# Substitutions in a minibinder against the ubiquitin-like domain of WSS1 homolog 2

The target was the ubiquitin-like domain of DNA-dependent metalloprotease WSS1 homolog 2 from *Schizosaccharomyces pombe*.

Target sequence: MELKFSCRGNVIALSFNENDTVLDAKEKLGQEIDVSPSLIKLLYKGNLSDDSHLQDVVKNESKIMCLIRQDKDIV

Starting binder sequence: SLANKVWEFPPMSDKQKHKAMIAITVDRLKENRVSKKIIRKVKRVMKREAKKIKNAKKAAKKIKKKVRKILVGAGLKDVDKQVANLINQIIGEQ

All structures described here were computed, and the binding outcomes drawn from them are predictions rather than measurements.

## 1. Position 10

Per the model, changing P to Y at position 10 of the binder probably impaired recognition of the target. The proline, in the binder's N-terminal loop, had rested against target M65, whereas the tyrosine variant could not be placed reliably. A large aromatic ring may fit poorly here. The starting design remained the reference, the best design so far and the basis for the next trial.

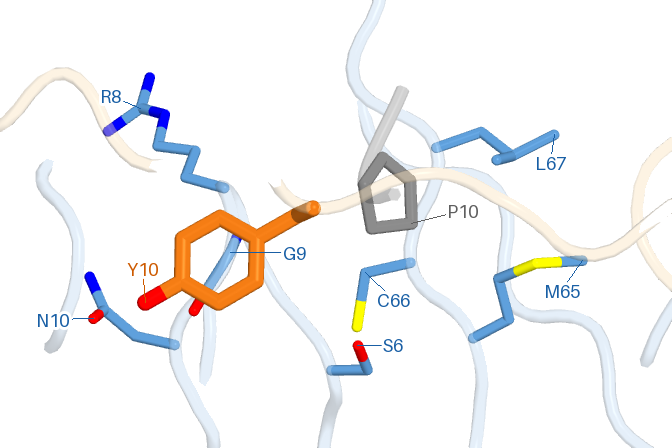
P to Y at position 10, overlaid on the earlier pose near target S6, G9 and M65, with the old side chain gray, the new one orange and target residues blue. The close-ups each come from a single predicted structure, whose polar contacts are dashed; the discussion ignores those that don't recur across predictions.

## 2. Position 19

K to I at position 19, when placed in the reference, shifted predicted binding strongly for the better. The lysine, in the binder's first helix, had only grazed target L43 and Y44. Isoleucine settled against target L43, K45 and M65, suggesting that this largely nonpolar patch suits a branched hydrocarbon better than a flexible, charged side chain. The variant became the reference.

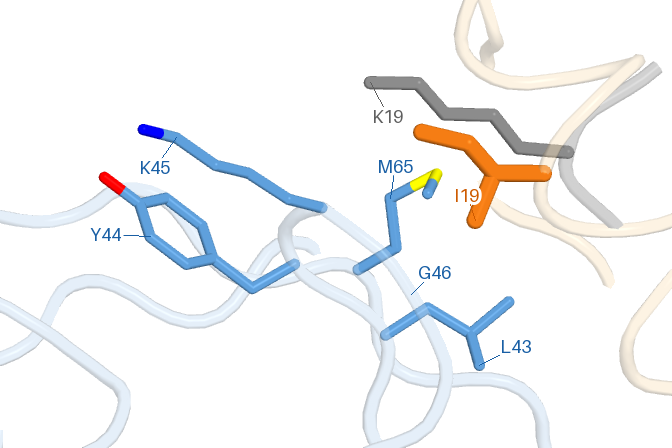
K to I at position 19, with target L43, Y44, K45 and M65.

## 3. Position 9

The substitution modeled next was F to D at position 9, and it appeared to impair binding severely. The loop phenylalanine had lain against target L67, and with aspartate no dependable complex emerged. A short carboxylate is costly to remove from water and would presumably make a poor cover for a leucine. The phenylalanine was kept.

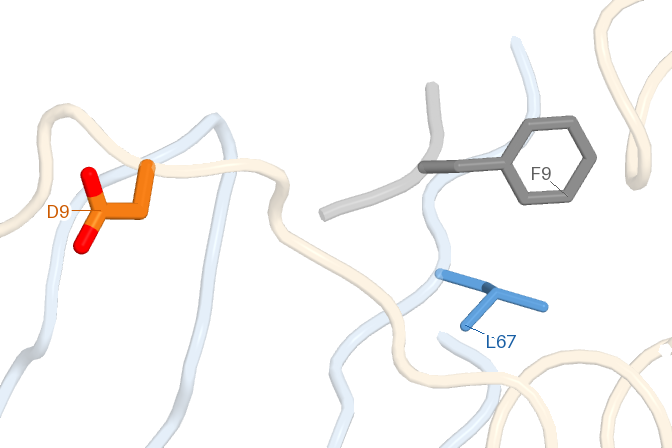
F to D at position 9, overlaid on the earlier pose beside target L67.

## 4. Positions 3, 7, 8 and 16

For A to E at position 3, W to Y at position 7, E to D at position 8 and Q to K at position 16, the computed verdict was worse binding. Binder W7 had touched target K41, L67, I68 and R69, but the smaller tyrosine reached only L67 and R69. Binder D8 kept the backbone hydrogen bond to target I68 and bonded to Q70, yet lost the salt bridge to target R8.

Binder position 3 stayed free, position 16 still met target M65, and binder R28 lay near the like-charged target R69. The shorter side chains at positions 7 and 8 were plausible causes, though neither was isolated. The reference stood.

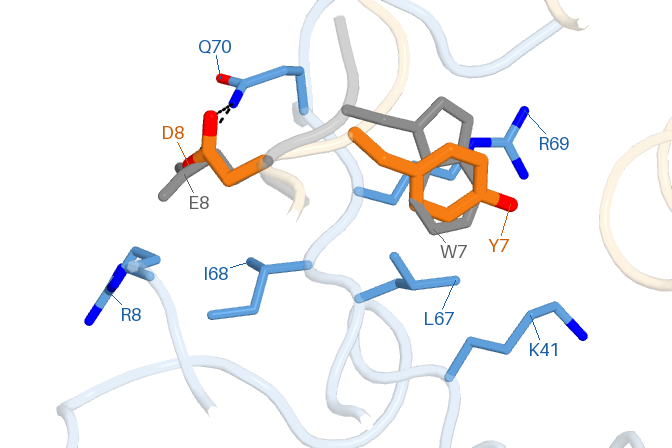
W to Y at position 7 and E to D at position 8, with target R8, K41 and L67 to Q70.

## 5. Position 19

The predicted effect of I to V at position 19, judged against the reference, was a reduction in binding. Valine still touched target M65 but no longer reached L43 or K45. Both residues are nonpolar and branched, so the extra carbon of isoleucine probably mattered for spanning the patch. Isoleucine was retained.

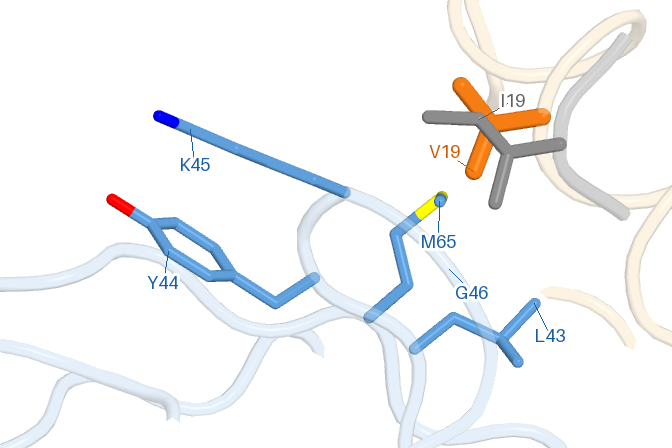
I to V at position 19, with target L43, K45 and M65.

## 6. Positions 3, 4, 11 and 19

This trial combined A to T at position 3, N to Q at position 4, P to T at position 11 and I to E at position 19; modeled binding dropped sharply. In a shifted pose, binder T3 hydrogen-bonded to target D73, while binder Q4 paired with the backbone of target K72 and touched I74. However, binder T11 lost the proline's contact with target G9, and binder E19 merely brushed target L43 and M65. A charge facing that nonpolar patch may have outweighed the new loop contacts. The set was not carried forward.

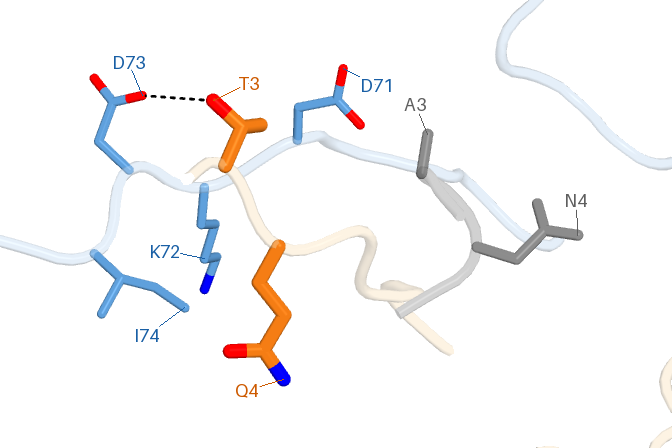
A to T at position 3 and N to Q at position 4 near target D71 to I74, with the old binder laid onto the new pose.

## 7. Positions 4, 8, 24 and 27

According to the model, N to I at position 4, E to M at position 8, I to V at position 24 and D to Y at position 27 together probably impaired recognition greatly. The variant had no trustworthy pose and was set aside. In the reference, binder E8 and D27 formed salt bridges with target R8 and K41 respectively, binder I24 lay against target K41 and L67, and binder N4 had no steady partner. Removing both acids was a likely cost, although the individual effects could not be separated.

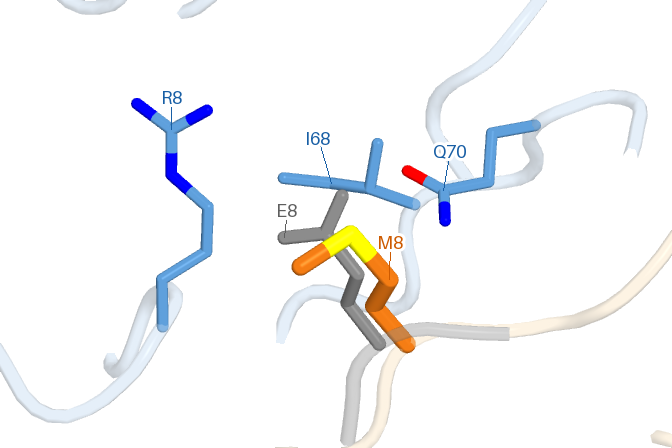
E to M at position 8, with target R8, I68 and Q70.

## 8. Positions 6 and 90

V to R at position 6 and I to V at position 90, introduced into the reference, shifted predicted binding favorably. The arginine preserved the backbone hydrogen bond to target Q70, and its longer side chain also reached target I74. Binder position 90, in the fourth helix, made no lasting target contact before or after. The added packing might explain the gain, but neither substitution was tested alone. Both entered the reference.

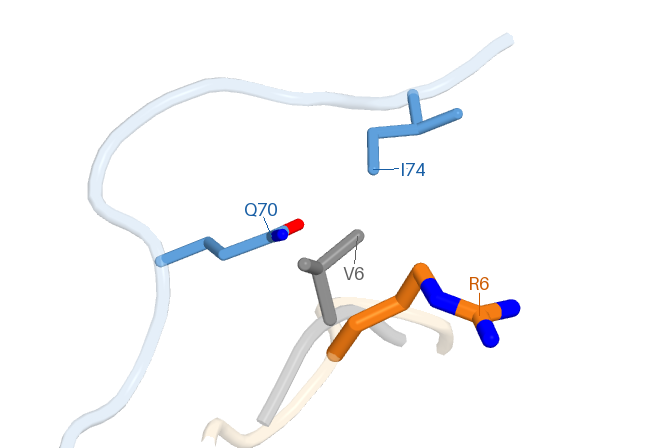
V to R at position 6, with target Q70 and I74.

## 9. Positions 8 and 19

Modeled here were E to D at position 8 and I to S at position 19, which appeared to weaken binding greatly. Binder D8 still touched target R8 and hydrogen-bonded to I68 and Q70, but the salt bridge was gone. Where isoleucine had covered target L43, K45, G46 and M65, the small, polar serine only skimmed L43 and G46. Both replacements seemed too short for their sites, and neither was kept.

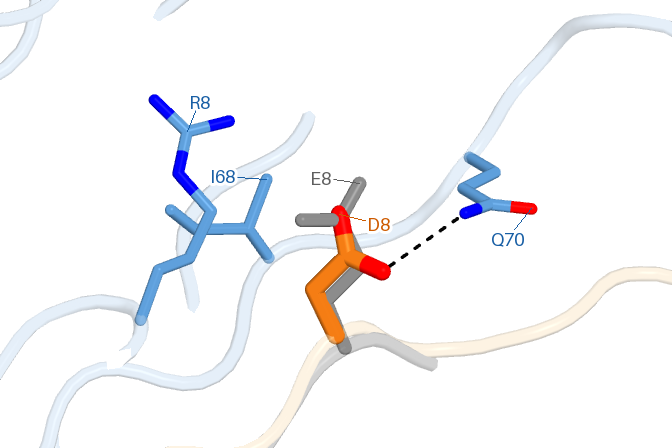
E to D at position 8, with target R8, I68 and Q70.

## 10. Positions 23 and 31

With A to T at position 23 and E to H at position 31, the model's verdict was that binding worsened. Both sites lay in the binder's first helix. Threonine kept the alanine's contact with target L43 and added N47, whereas histidine gave up the glutamate's salt bridge to target R69. The lost charge pair may have counted for more than the added contact. The reference was unchanged.

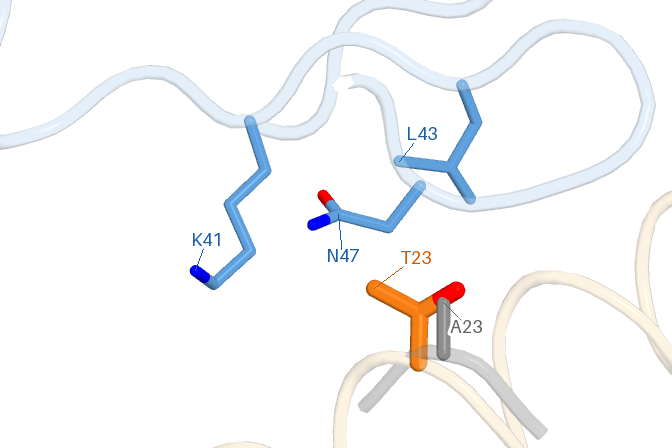
A to T at position 23, with target K41, L43 and N47.

## 11. Positions 2, 5, 10 and 16

Relative to the reference, the joint effect of L to K at position 2, K to V at position 5, P to D at position 10 and Q to M at position 16 was an improvement in predicted binding. The proline had simply leaned on target S6. Aspartate hydrogen-bonded to that serine and to the backbone of target C7, R8 and G9, as suits a carboxylate facing the amide groups of a loop. Binder V5 settled against target R69, and binder M16 added target L43 to the existing contact with M65.

Binder position 2 lost target D73, and binder E8, P11 and I19 ceased packing against target I68, G9 and M65 respectively. Binder A23 gained target N47, while binder R28 approached the like-charged target R69. The new hydrogen bonds were a plausible source of the gain, though not an isolated one. All four substitutions were carried forward.

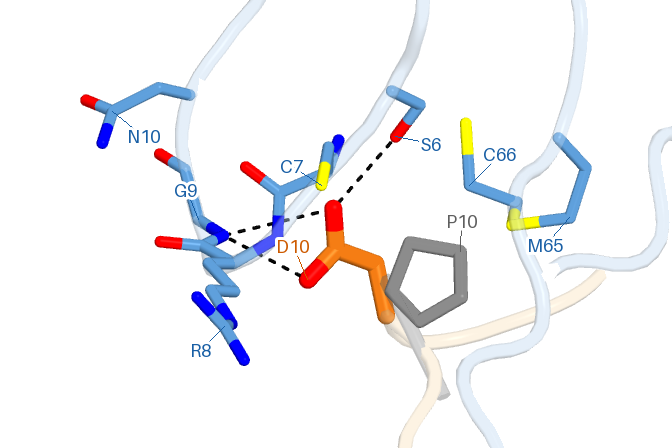
P to D at position 10, with target S6 to N10 and M65.

## 12. Positions 5, 19, 24 and 31

V to P at position 5, I to Y at position 19, I to L at position 24 and E to Q at position 31 were tried together; binding fell steeply, per the model. No reliable pose was obtained. In the reference, binder V5 and E31 engaged target R69, binder I19 covered target L43, K45 and G46, and binder I24 met target L67. Tyrosine may have been too bulky, and glutamine could not form a salt bridge, but the cause remained unresolved. None was adopted.

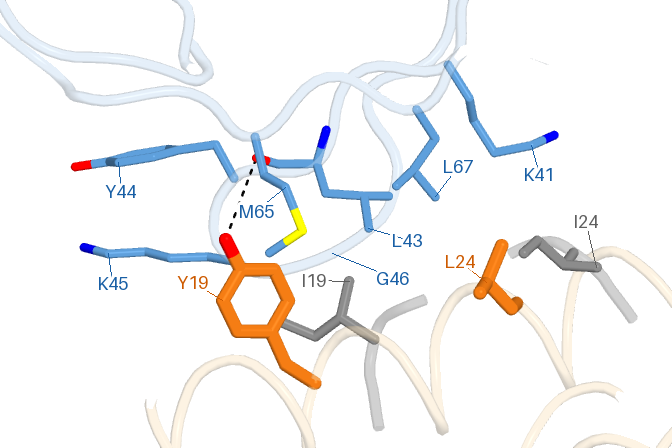
I to Y at position 19 and I to L at position 24, with target K41, L43, K45, M65 and L67.

## 13. Position 6

Per the model, R to H at position 6 probably left recognition of the target intact. Histidine kept the backbone hydrogen bond to target Q70 while losing both the packing against target K72 and the closeness to its like charge. These losses may have offset each other, and a backbone bond need not depend on the side chain. Arginine stayed in the reference.

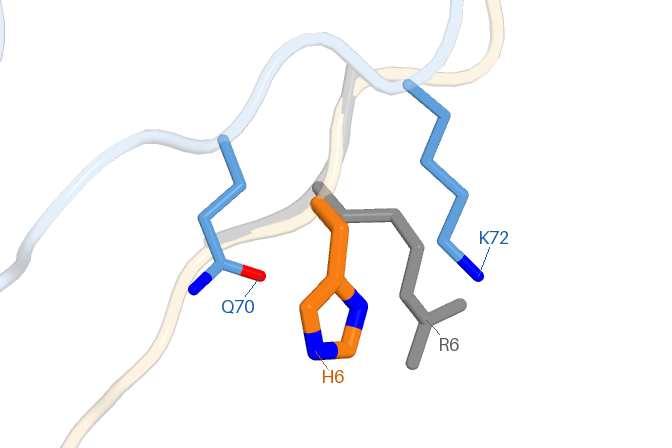
R to H at position 6, with target Q70 and K72.

## 14. Positions 7 and 27

W to L at position 7 and D to Y at position 27, placed in the reference, shifted predicted binding strongly for the worse. The model could not settle on a complex. Leucine probably lacked the breadth with which tryptophan had covered target K41, L67, I68 and R69, and tyrosine offered no charge to pair with target K41. Either change could have been responsible, and both were discarded.

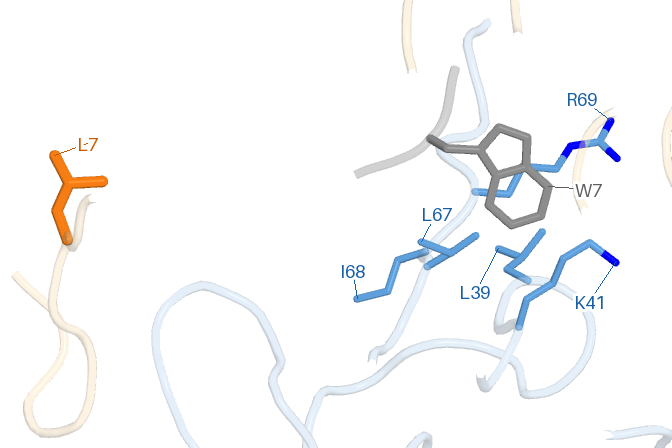
W to L at position 7, overlaid on the earlier pose near target L39, K41 and L67 to R69.

## 15. Positions 5 and 10

The pair modeled in this case was V to I at position 5 and D to K at position 10, and it appeared to impair binding severely. The variant's placement was uncertain. Isoleucine was a conservative change beside target R69. Lysine, however, could not accept the hydrogen bonds that aspartate had received from the target loop, and it would bring positive charge toward target R8, making it the likelier cause. The reference was retained.

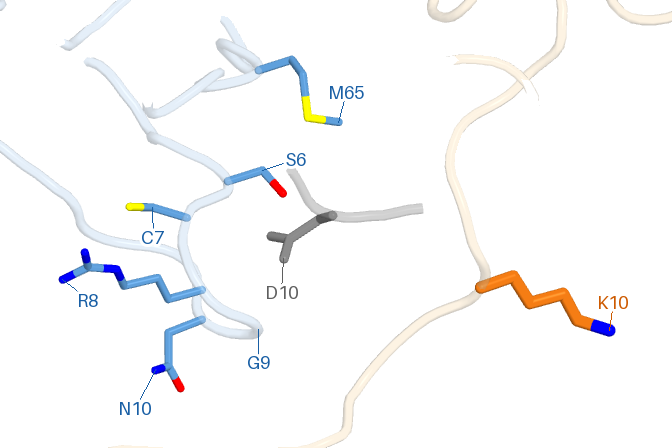
D to K at position 10, overlaid on the earlier pose near target S6 to N10.

## 16. Position 7

The computed verdict on W to Q at position 7 was much weaker binding. No credible pose remained once the tryptophan's contacts with target K41, L67, I68 and R69 were removed. This single substitution isolated the importance of the position and, alongside the tyrosine and leucine variants, suggested a need for the broad indole ring. Tryptophan was kept.

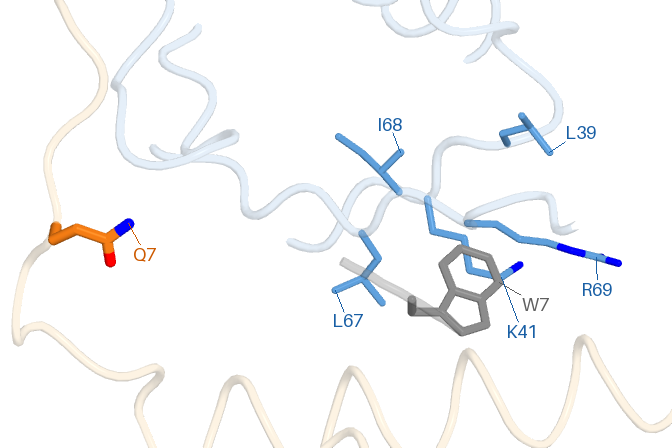
W to Q at position 7, overlaid on the earlier pose near target K41 and L67 to R69.

## 17. Positions 2 and 10

Judged against the reference, K to L at position 2 with D to P at position 10 reduced predicted binding. Both restored starting residues. Proline touched target S6 and M65 but made none of the aspartate's hydrogen bonds. Binder P11 regained target G9, binder M16 lost target L43, and binder A23 moved from target N47 to L43. Because position 2 had no steady contact in either form, the decline more plausibly arose at position 10. Neither reversion was kept.

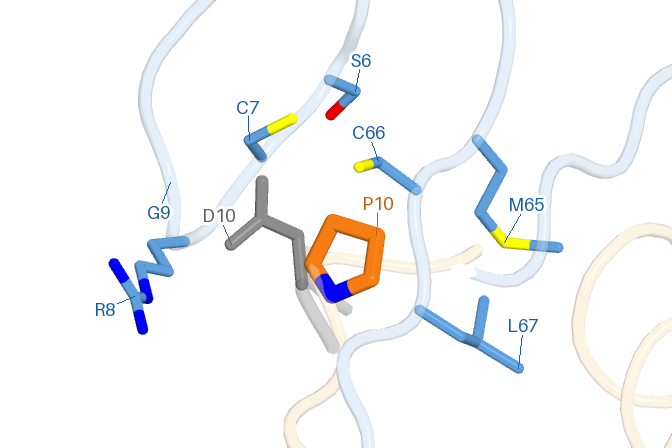
D to P at position 10, with target S6 to G9 and M65.

## 18. Positions 10 and 86

D to A at position 10 was tried with L to I at position 86; modeled binding dropped by a wide margin. Alanine touched only target M65, leaving the hydrogen bonds to target S6 through G9 unmade. Binder position 86, in the fourth helix, had no stable contact with the target, although an effect on the binder's own fold could not be excluded. The reference again stood.

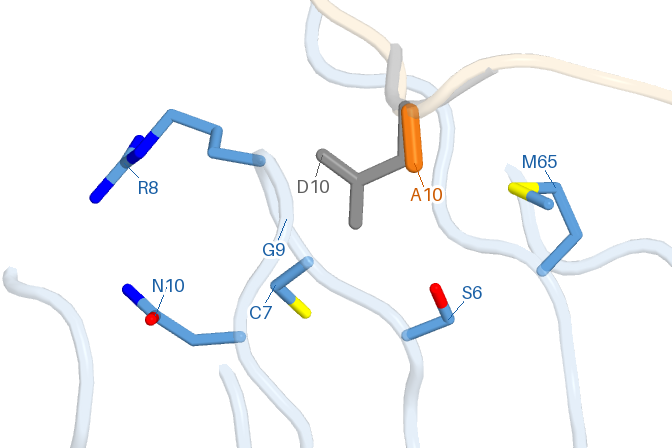
D to A at position 10, with target S6 to N10 and M65.

## The resulting design and the target's preferences

The best design was the reference established in trial 11, which was predicted to bind far better than the start. It carried the substitutions of trials 2, 8 and 11, giving binder K2, V5, R6, D10, M16, I19 and V90.

Final binder sequence: SKANVRWEFDPMSDKMKHIAMIAITVDRLKENRVSKKIIRKVKRVMKREAKKIKNAKKAAKKIKKKVRKILVGAGLKDVDKQVANLINQVIGEQ

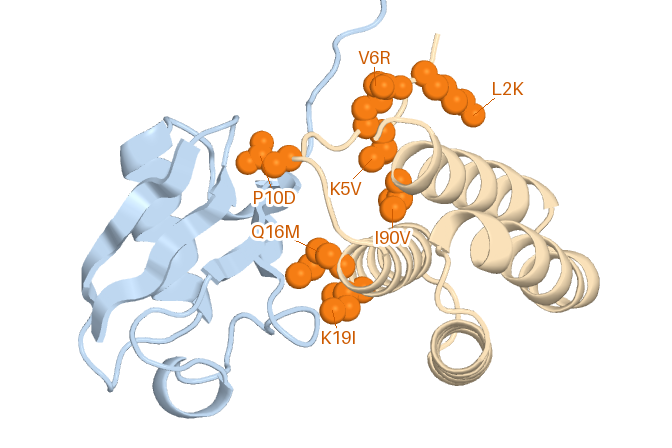
The whole final complex, with the target pale blue, the binder pale orange and side chains that differ from the start as orange spheres.

The predictions favored a binder that engaged this target through its N-terminal loop and first helix. In the loop, they favored tryptophan at position 7 and phenylalanine at position 9 around target L67, with backbone hydrogen bonds from positions 6 and 8 to target Q70 and I68. Glutamate at position 8 was long enough to pair with target R8, and aspartate at position 10 suited the target segment from S6 to G9. Position 6 accepted arginine or histidine.

In the helix, the clearest preference was for a medium-sized nonpolar side chain, isoleucine, at position 19 against target L43 and K45. Methionine at position 16, isoleucine at position 24, and acids at positions 27 and 31 facing target K41 and R69 were also favored, though only on the evidence of combined substitutions.

The predictions argued against shrinking the aromatic residues at positions 7 and 9 or making them polar, replacing the aspartate at position 10, and shortening or neutralizing the salt-bridging acids. At position 19, they disfavored side chains that were charged, smaller than isoleucine or, less certainly, much larger.